The target is the preprotein translocase subunit TatB from Haematobacter.

Target sequence: MWDEDLDARDLRCPLPALRAQKRLARLSPGKVLRVLATDPMARIDIPHFCTETGHRLLESHENGVEITFLIQARG

Starting antibody Fv, with heavy (HC) and light (LC) chains each numbered sequentially: VH: QVQLQESGGGLVQPRGSLKLSCAASGFEFRSYTMNWVRQAPGKGLEWVARILRVKFGGATYYADSVRDRFTISRDDSQSMLYLQMNNLKTEDTGIYYCVRFLFDNDDDYWGQGTTLTVSS VL: DIQLTQSPSSLAVSAGEKVTMNCKSSQNLLDPVYKENFLAWYRQKPGQSPKLLIYWASNRASGVPDRFTGSGSGTDFTLTISSVQAEDLAVYYCKQYLGLVTFGGGTKLEIK

Co-folded model of the target and the binder:
Amino acid sequence: MWDEDLDARDLRCPLPALRAQKRLARLSPGKVLRVLATDPMARIDIPHFCTETGHRLLESHENGVEITFLIQARG
Amino acid sequence: QVQLQESGGGLVQPRGSLKLSCAASGFEFRSYTMNWVRQAPGKGLEWVARILRVKFGGATYYADSVRDRFTISRDDSQSMLYLQMNNLKTEDTGIYYCVRFLFDNDDDYWGQGTTLTVSS
Amino acid sequence: DIQLTQSPSSLAVSAGEKVTMNCKSSQNLLDPVYKENFLAWYRQKPGQSPKLLIYWASNRASGVPDRFTGSGSGTDFTLTISSVQAEDLAVYYCKQYLGLVTFGGGTKLEIK
Repeated sequence: MWDEDLDARDLRCPLPALRAQKRLARLSPGKVLRVLATDPMARIDIPHFCTETGHRLLESHENGVEITFLIQARG
Repeated sequence: QVQLQESGGGLVQPRGSLKLSCAASGFEFRSYTMNWVRQAPGKGLEWVARILRVKFGGATYYADSVRDRFTISRDDSQSMLYLQMNNLKTEDTGIYYCVRFLFDNDDDYWGQGTTLTVSS
Repeated sequence: DIQLTQSPSSLAVSAGEKVTMNCKSSQNLLDPVYKENFLAWYRQKPGQSPKLLIYWASNRASGVPDRFTGSGSGTDFTLTISSVQAEDLAVYYCKQYLGLVTFGGGTKLEIK
């Protein structure tokens, strides 16, 4: 379950994390952002970004080349 | 050798201002998120502020107790971390540490601290 | 905000004795993606900066003696010192880093 989508497919790191940062900053605490990415480096960048910002990385799933993250805005 | 050296502490009256500095050496400063942690006399540790590494846009975060009064900043070309403190209160008194927290297999590094006293 | 409560607030033991201290978190600290508990322990000797002892709840930091053991998961965590030495006189803090950092209130260890 999530509240908003961010399509960051075809963006190279660190752009998926930077785009997620902008969106998460505008979400009410506790809302969940779904981020779609295709750059393999997102497996490293998105989790590090969550750790450094305090946003909660709830899930990380892969389907082929596509990676889906569920990130809960810091609350 | 990683080193963090704080400076700029002193005695300040309530509602005054002071800027702390931390000189970093022995590592690629721009690649690390940095923090300030403080400790009131005889009390525990309190995280104060964080500034992200340049890769993540240098975003800043603050403890509620200092929000809107303190500003963390960094100068990656000089490997310096700063904490501008405004509208100081007696409860801001303490030792202020510059900290690079461990993540993954890196080590945790703390400076020796600089002392701020806010007194009438 | 994630709150950490440490107990006891202080204790005194003789050298060579086993010491156990606790840290309880208001929220589950197990990260579902890293599969690690984002809980650390620090030792602060008198007049010194804090030193990291344990990260991810149970991993010893570099140079930390085997007598220090971290355990627990979720919301309840324990630091154990198997045979206390004189240099272990300190205040011990837990820290969570799942959210923006917070510290526990500390446990002061005295040596009789």

Nothing here is measured by experiment; all structures and binding effects are computational predictions.

## Round 1: HC 33, LC 34 and 98

The binder is changed by three substitutions: HC Thr33 to Lys, LC Tyr34 to Gln and LC Leu98 to Val. What follows for predicted binding is severe impairment. In the starting design, HC Thr33 hydrogen-bonds to target Glu52, LC Tyr34 rests on target Pro47, and LC Leu98 lies against target Arg56.

The variant has no reliable bound structure. Lysine might seem a natural partner for glutamate, but it may be too long for a site that threonine already reaches. The starting design remains the reference, the best design so far.

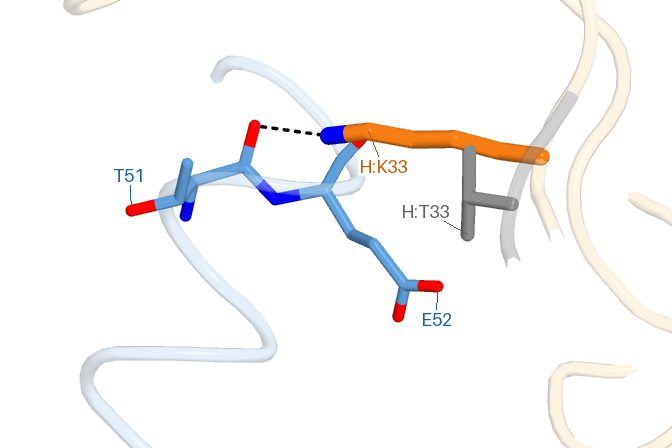
HC Thr33 to Lys near target Thr51 and Glu52, with the old side chain gray, the new one orange and target residues blue. Each close-up shows one of several predicted models, with close polar atoms joined by dashes; the discussion ignores those that don't recur across predictions.

## Round 2: HC 28, 54 and 55, LC 34

Introducing HC Glu28 to Asp, HC Val54 to Tyr, HC Lys55 to Tyr and LC Tyr34 to Gln raises the binder's predicted affinity. HC Lys55 touches target Pro14 and forms a salt bridge with target Asp45. Tyrosine keeps the proline contact and both packs against and hydrogen-bonds to the aspartate. A ring with a polar tip plausibly suits this mixed surface, though its contribution is not isolated.

LC Gln34 still meets target Pro47, and HC positions 28 and 54 make no lasting contact before or after. All four substitutions pass into the new reference.

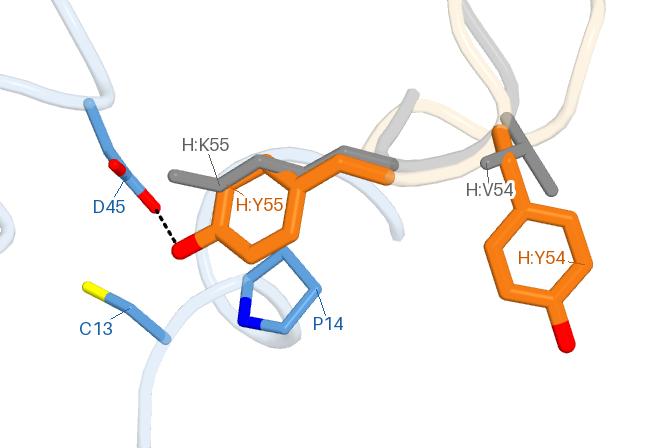
HC Lys55 to Tyr and HC Val54 to Tyr, with target Cys13, Pro14 and Asp45.

## Round 3: HC 55 and 56, LC 34 and 100

From what the model says, combining HC Tyr55 to Gly, HC Phe56 to Asp, LC Gln34 to Thr and LC Leu100 to Lys likely diminishes binding greatly. In the reference, HC Phe56 lies among target Pro14, Ala17, Asp45, His48, Phe49 and Glu52, while LC Leu100 meets target Thr53 and Arg74.

No dependable pose emerges. Possible causes are the removal of two adjacent rings and the pairing of like charges, with aspartate near the target's acids and lysine near its arginine.

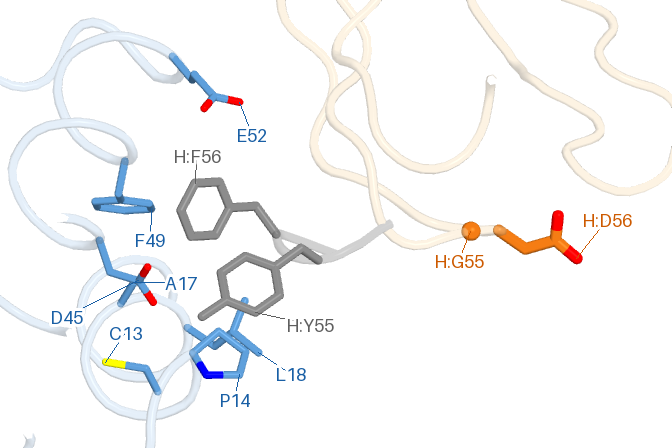
HC Phe56 to Asp and HC Tyr55 to Gly, laid onto the reference pose, with target residues including Pro14, Asp45, Phe49 and Glu52.

## Round 4: HC 50, LC 31, 32 and 98

Taken together, HC Arg50 to Pro, LC Asp31 to Leu, LC Pro32 to Val and LC Leu98 to Met are a large loss for predicted binding. HC Arg50 donates a hydrogen bond to the backbone of target Glu52, which proline cannot do. The three original LC residues lie along the target strand from Arg56 to Leu58.

Adding one proline and removing another could also reshape two loops, but the variant cannot be placed securely enough to tell.

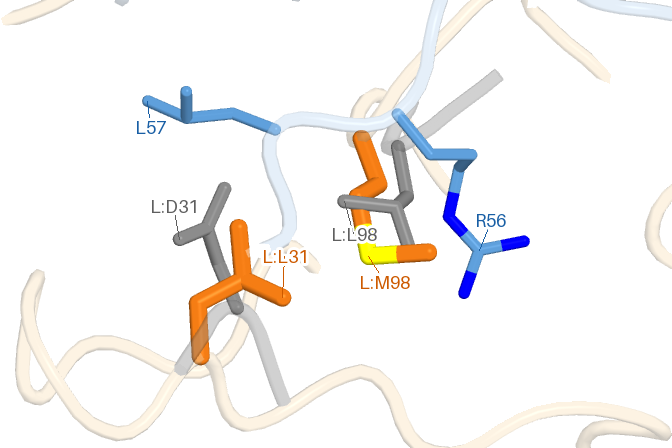
LC Leu98 to Met and LC Asp31 to Leu, laid onto the reference pose beside target Arg56 and Leu57.

## Round 5: HC 53, LC 97

The binder is modified through HC Arg53 to His and LC Tyr97 to Gln, and its computed affinity falls steeply. HC Arg53 forms a salt bridge with target Glu52, whereas LC Tyr97 only grazes target Thr51. Histidine is shorter than arginine and mostly neutral, so loss of the bridge is the likelier explanation, although the new geometry is uncertain.

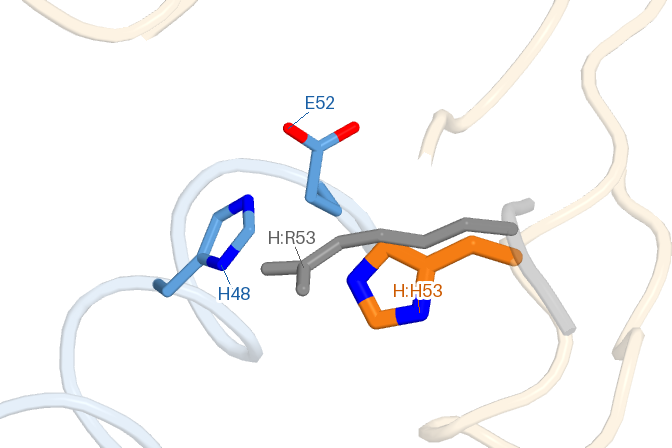
HC Arg53 to His, with target His48 and Glu52.

## Round 6: HC 53 and 56

The substitutions are HC Arg53 to Gly and HC Phe56 to Trp, and what follows is a large predicted impairment. Glycine has no side chain to pair with target Glu52, and tryptophan may be too bulky for the space phenylalanine occupies beside target His48 and Phe49. The model finds no convincing complex, and either change could be responsible.

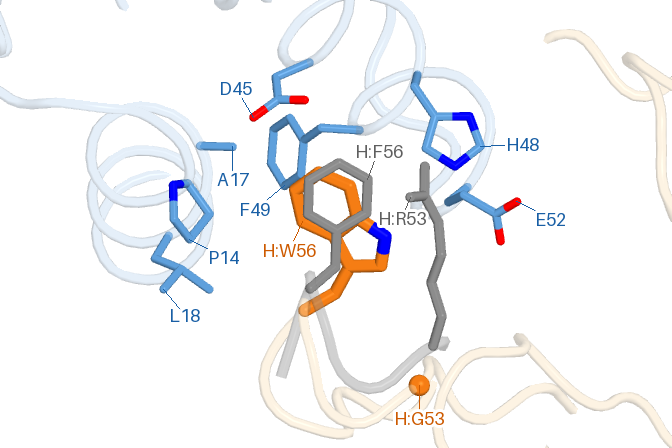
HC Phe56 to Trp and HC Arg53 to Gly, with target residues including Ala17, His48, Phe49 and Glu52.

## Round 7: HC 55 and 57

Introducing HC Tyr55 to Glu and HC Gly57 to Glu sharply lowers predicted affinity. HC Glu55 still touches target Pro14 but gives up both the packing and the hydrogen bond to target Asp45, as might be expected of two carboxylates. HC Glu57 loses glycine's faint contact with target Leu18.

The neighbours adjust as well. HC Arg53 gains a salt bridge to target Asp45, while HC Phe56 parts from target Pro14, Asp45 and His48. The new bridge apparently does not repay the lost packing.

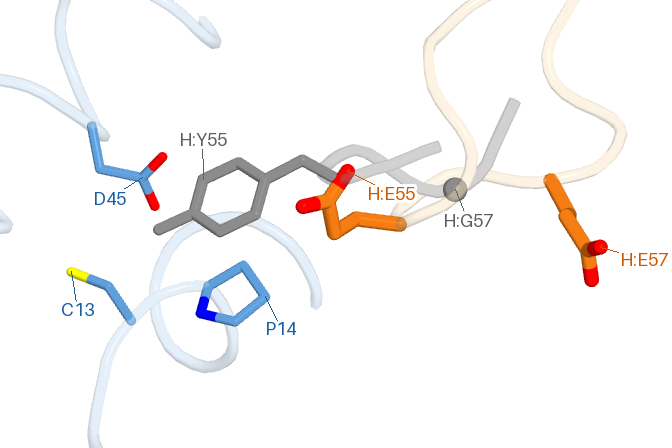
HC Tyr55 to Glu and HC Gly57 to Glu, with target Cys13, Pro14 and Asp45.

## Round 8: HC 56, LC 31 and 100

According to the model, the set of HC Phe56 to Ile, LC Asp31 to Ser and LC Leu100 to Tyr likely weakens binding severely. The binder shifts on the target. HC Ile56 meets target Met41 and Asp45 in place of phenylalanine's broad site, LC Ser31 hydrogen-bonds to target Asp10, and LC Tyr100 finds no stable partner.

HC Tyr61 also leaves target Thr53, and LC Pro32 leaves target Leu58. The new contacts thus seem to come at the expense of the overall fit.

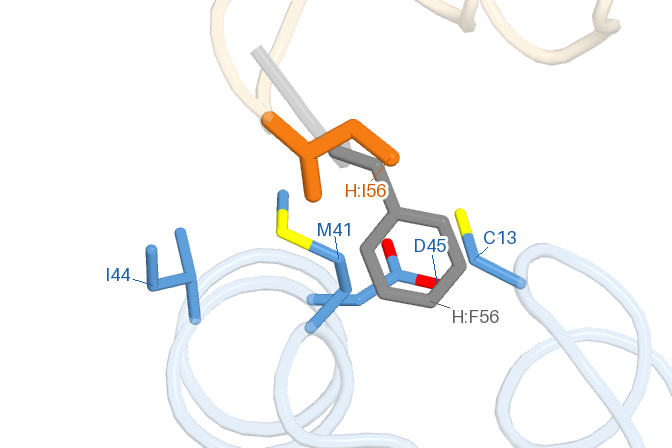
HC Phe56 to Ile, with the old binder laid onto the new pose near target Cys13, Met41, Ile44 and Asp45.

## Round 9: HC 56 and 57, LC 32 and 100

As a group, HC Phe56 to Leu, HC Gly57 to Ala, LC Pro32 to Ser and LC Leu100 to Thr are a heavy loss for modelled binding. Leucine keeps the hydrophobicity of HC Phe56 but lacks its flat face. The LC changes put small polar groups where nonpolar ones meet target Leu58, Thr53 and Arg74. Poorer packing is a reasonable inference, though there is no trustworthy pose to confirm it.

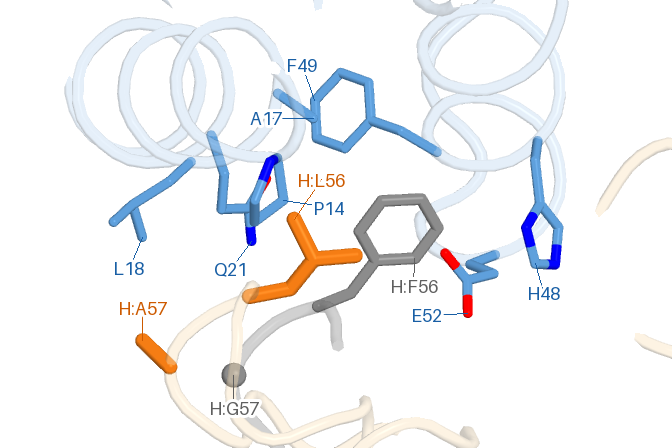
HC Phe56 to Leu and HC Gly57 to Ala, with target residues including Ala17, Leu18, His48 and Phe49.

## Round 10: HC 55 and 103, LC 28 and 98

Through HC Tyr55 to Thr, HC Phe103 to Tyr, LC Asn28 to Asp and LC Leu98 to Tyr, the binder's predicted affinity falls far below that of the reference. HC Phe103 lies against target His48 and Glu52; tyrosine lies against target His48 and Thr51 and adds a hydrogen bond to the histidine's backbone. Both LC positions keep their relation to target Arg56.

HC Thr55, however, no longer reaches target Asp45, and HC Phe56 sheds the same contacts as in round 7. These losses probably outweigh the added hydrogen bonding.

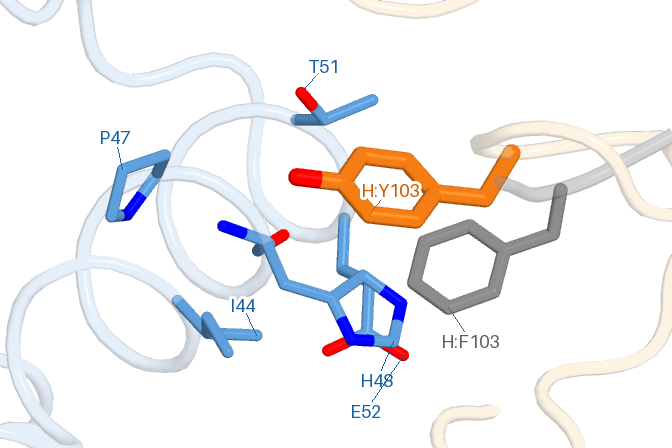
HC Phe103 to Tyr, with target Ile44, Pro47, His48, Thr51 and Glu52.

## Round 11: HC 52 and 56, LC 32 and 98

The binder is changed by HC Leu52 to Asp, HC Phe56 to Ser, LC Pro32 to Leu and LC Leu98 to Tyr. The predicted result is severe impairment. HC Leu52 sits against target Glu52, so aspartate would bring two negative charges together, and serine would leave most of the HC Phe56 site empty. Both explanations are tentative because the bound arrangement is unresolved.

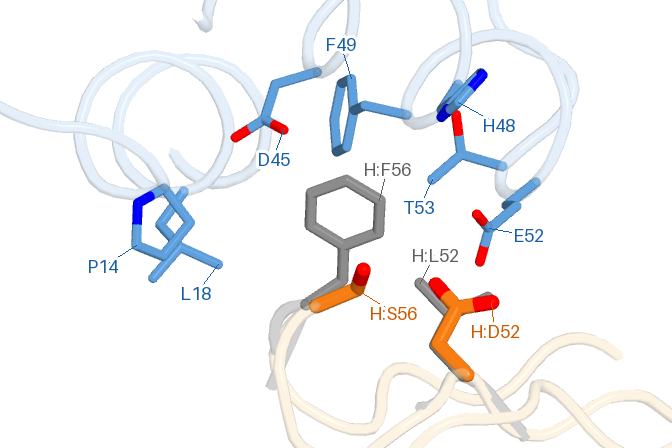
HC Phe56 to Ser and HC Leu52 to Asp, laid onto the reference pose, with target residues including His48, Phe49, Glu52 and Thr53.

## Round 12: HC 55, LC 97 and 100

Introducing HC Tyr55 to His, LC Tyr97 to Asp and LC Leu100 to Val greatly lowers expected affinity. Histidine reproduces tyrosine's contacts with target Pro14 and Asp45, hydrogen bond included, and LC position 97 still brushes target Thr51. The shorter LC Val100 loses target Thr53 and scarcely reaches target Arg74.

Other losses include the hydrogen bond from LC Gln27 to target Arg56 and the packing of HC Phe103 against target Glu52. No single contact clearly explains so large a decline.

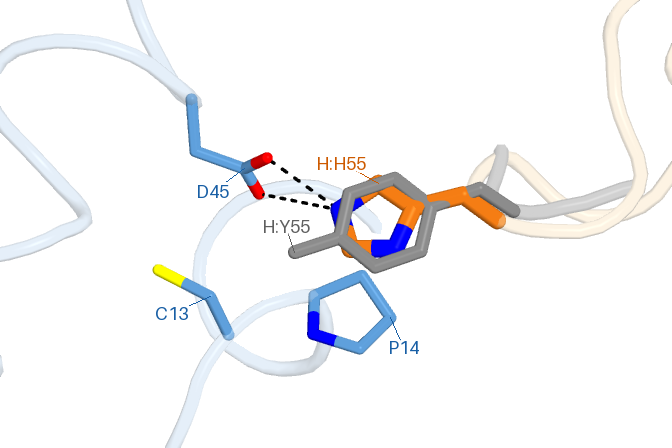
HC Tyr55 to His, with target Cys13, Pro14 and Asp45.

## Round 13: HC 55, LC 32

From what the model says, pairing HC Tyr55 to Ile with LC Pro32 to Lys likely diminishes binding by a wide margin. Isoleucine keeps target Pro14 but has no polar group for target Asp45, and lysine gives up proline's contact with target Leu58. HC Phe56 gains target Leu18 but loses the same partners as in rounds 7 and 10, suggesting that HC Tyr55 helps to seat its neighbour.

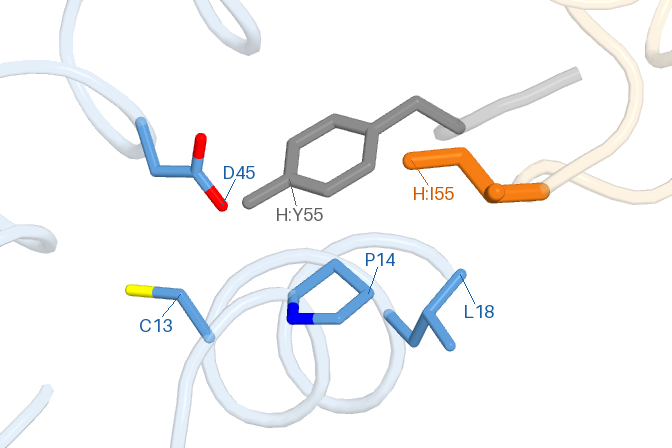
HC Tyr55 to Ile, with target Cys13, Pro14, Leu18 and Asp45.

## Round 14: HC 56, LC 33

Together, HC Phe56 to Ile and LC Val33 to Ala are a major loss for predicted binding. LC Val33 covers target Leu57, Glu59 and Ser60, a patch alanine is probably too small to span, and branched isoleucine is a poor copy of an aromatic ring. With two separate packing sites altered, the model settles on no credible pose.

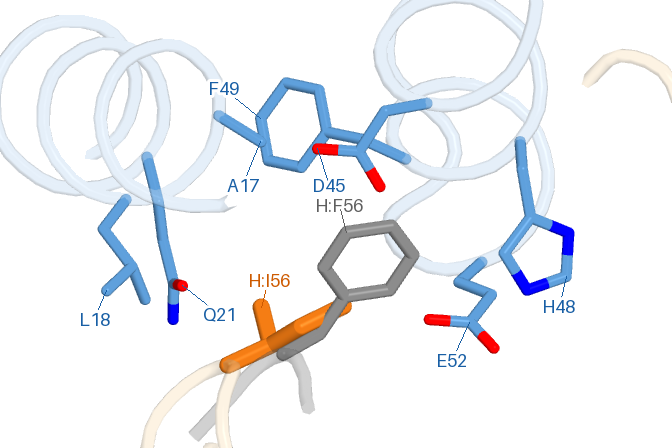
HC Phe56 to Ile, with target residues including Ala17, Asp45, His48, Phe49 and Glu52.

## Round 15: HC 52, LC 31 and 36

The reference, still that of round 2, is modified through HC Leu52 to Val, LC Asp31 to Gln and LC Glu36 to Gln, and its predicted affinity rises. LC Asp31 only skims target Leu57, whereas the longer glutamine, whose amide can both donate and accept, hydrogen-bonds to that residue's backbone. This bond is a plausible source of the gain, though it is not tested alone.

HC Val52 keeps the contact with target Glu52, and LC position 36 still has no steady partner. HC Phe56 loses target Pro14, and LC Leu100 loses target Thr53. All three substitutions are carried forward.

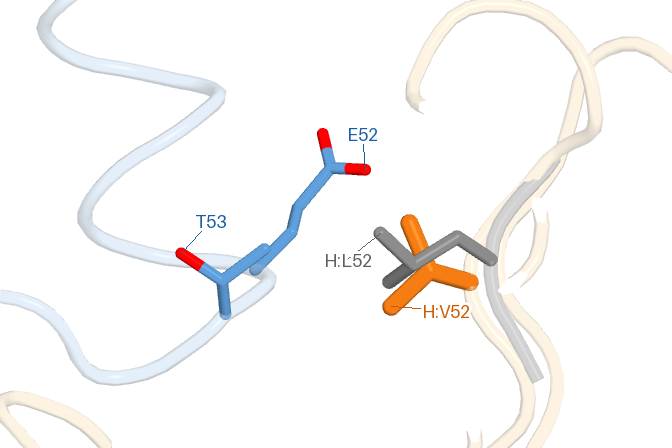
HC Leu52 to Val, with target Glu52 and Thr53.

## Round 16: HC 59 and 106

The binder is changed by HC Ala59 to Thr and HC Asp106 to His. What follows for predicted binding is enhancement. HC position 59 stays at the edge of contact with target Gln21, and HC position 106 has no persistent partner in either form. Elsewhere, HC Thr33 adds packing against target Glu52 and LC Gln34 leaves target Pro47. These contacts do not readily explain the gain. Both substitutions enter the reference.

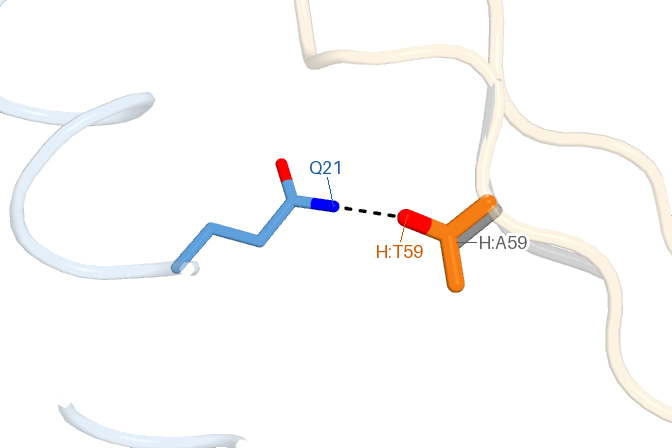
HC Ala59 to Thr, with target Gln21.

## The resulting design and the target's preferences

The round 16 design is the best overall and is predicted to bind far better than the starting Fv. It carries HC Asp28, Val52, Tyr54, Tyr55, Thr59 and His106, with LC Gln31, Gln34 and Gln36.

Final sequence: VH: QVQLQESGGGLVQPRGSLKLSCAASGFDFRSYTMNWVRQAPGKGLEWVARIVRYYFGGTTYYADSVRDRFTISRDDSQSMLYLQMNNLKTEDTGIYYCVRFLFDNHDDYWGQGTTLTVSS VL: DIQLTQSPSSLAVSAGEKVTMNCKSSQNLLQPVQKQNFLAWYRQKPGQSPKLLIYWASNRASGVPDRFTGSGSGTDFTLTISSVQAEDLAVYYCKQYLGLVTFGGGTKLEIK

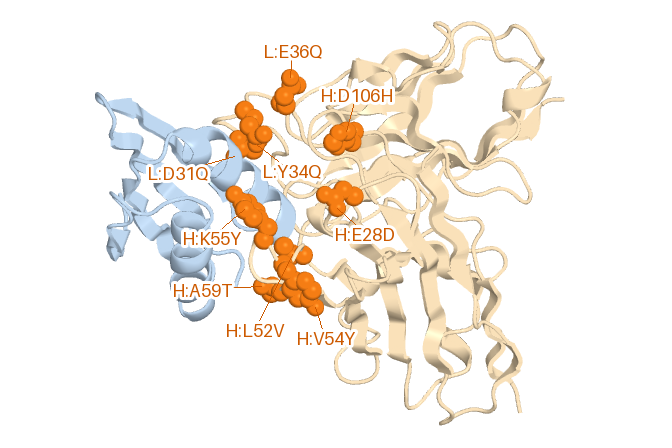
The final complex, with the target pale blue, the binder pale orange and side chains that differ from the start as orange spheres.

The predictions favor a heavy chain that surrounds target Glu52, with a small hydrogen-bonding residue at HC Thr33, a salt bridge from HC Arg53, a bond to the target backbone from HC Arg50, and nonpolar packing from HC Val52 and Phe103. They also favor an aromatic pair: HC Tyr55 on target Pro14 and Asp45, and HC Phe56 between target Ala17 and the helix bearing His48 and Phe49. HC Asp104 adds a hydrogen bond to target His48, and HC Tyr61 rests on target Thr53.

Along the target strand from Arg56 to Ser60, the favored light chain offers neutral amides at LC Gln27 and Gln31 and nonpolar side chains at LC Pro32, Val33 and Leu98.

The predictions argue against replacing HC Arg53, Tyr55 or Phe56, even with similar residues, against placing acids at HC 52, 55 or 56, and against thinning the packing along the strand. Because every round combines substitutions, these preferences are firmer as a pattern than for any single residue.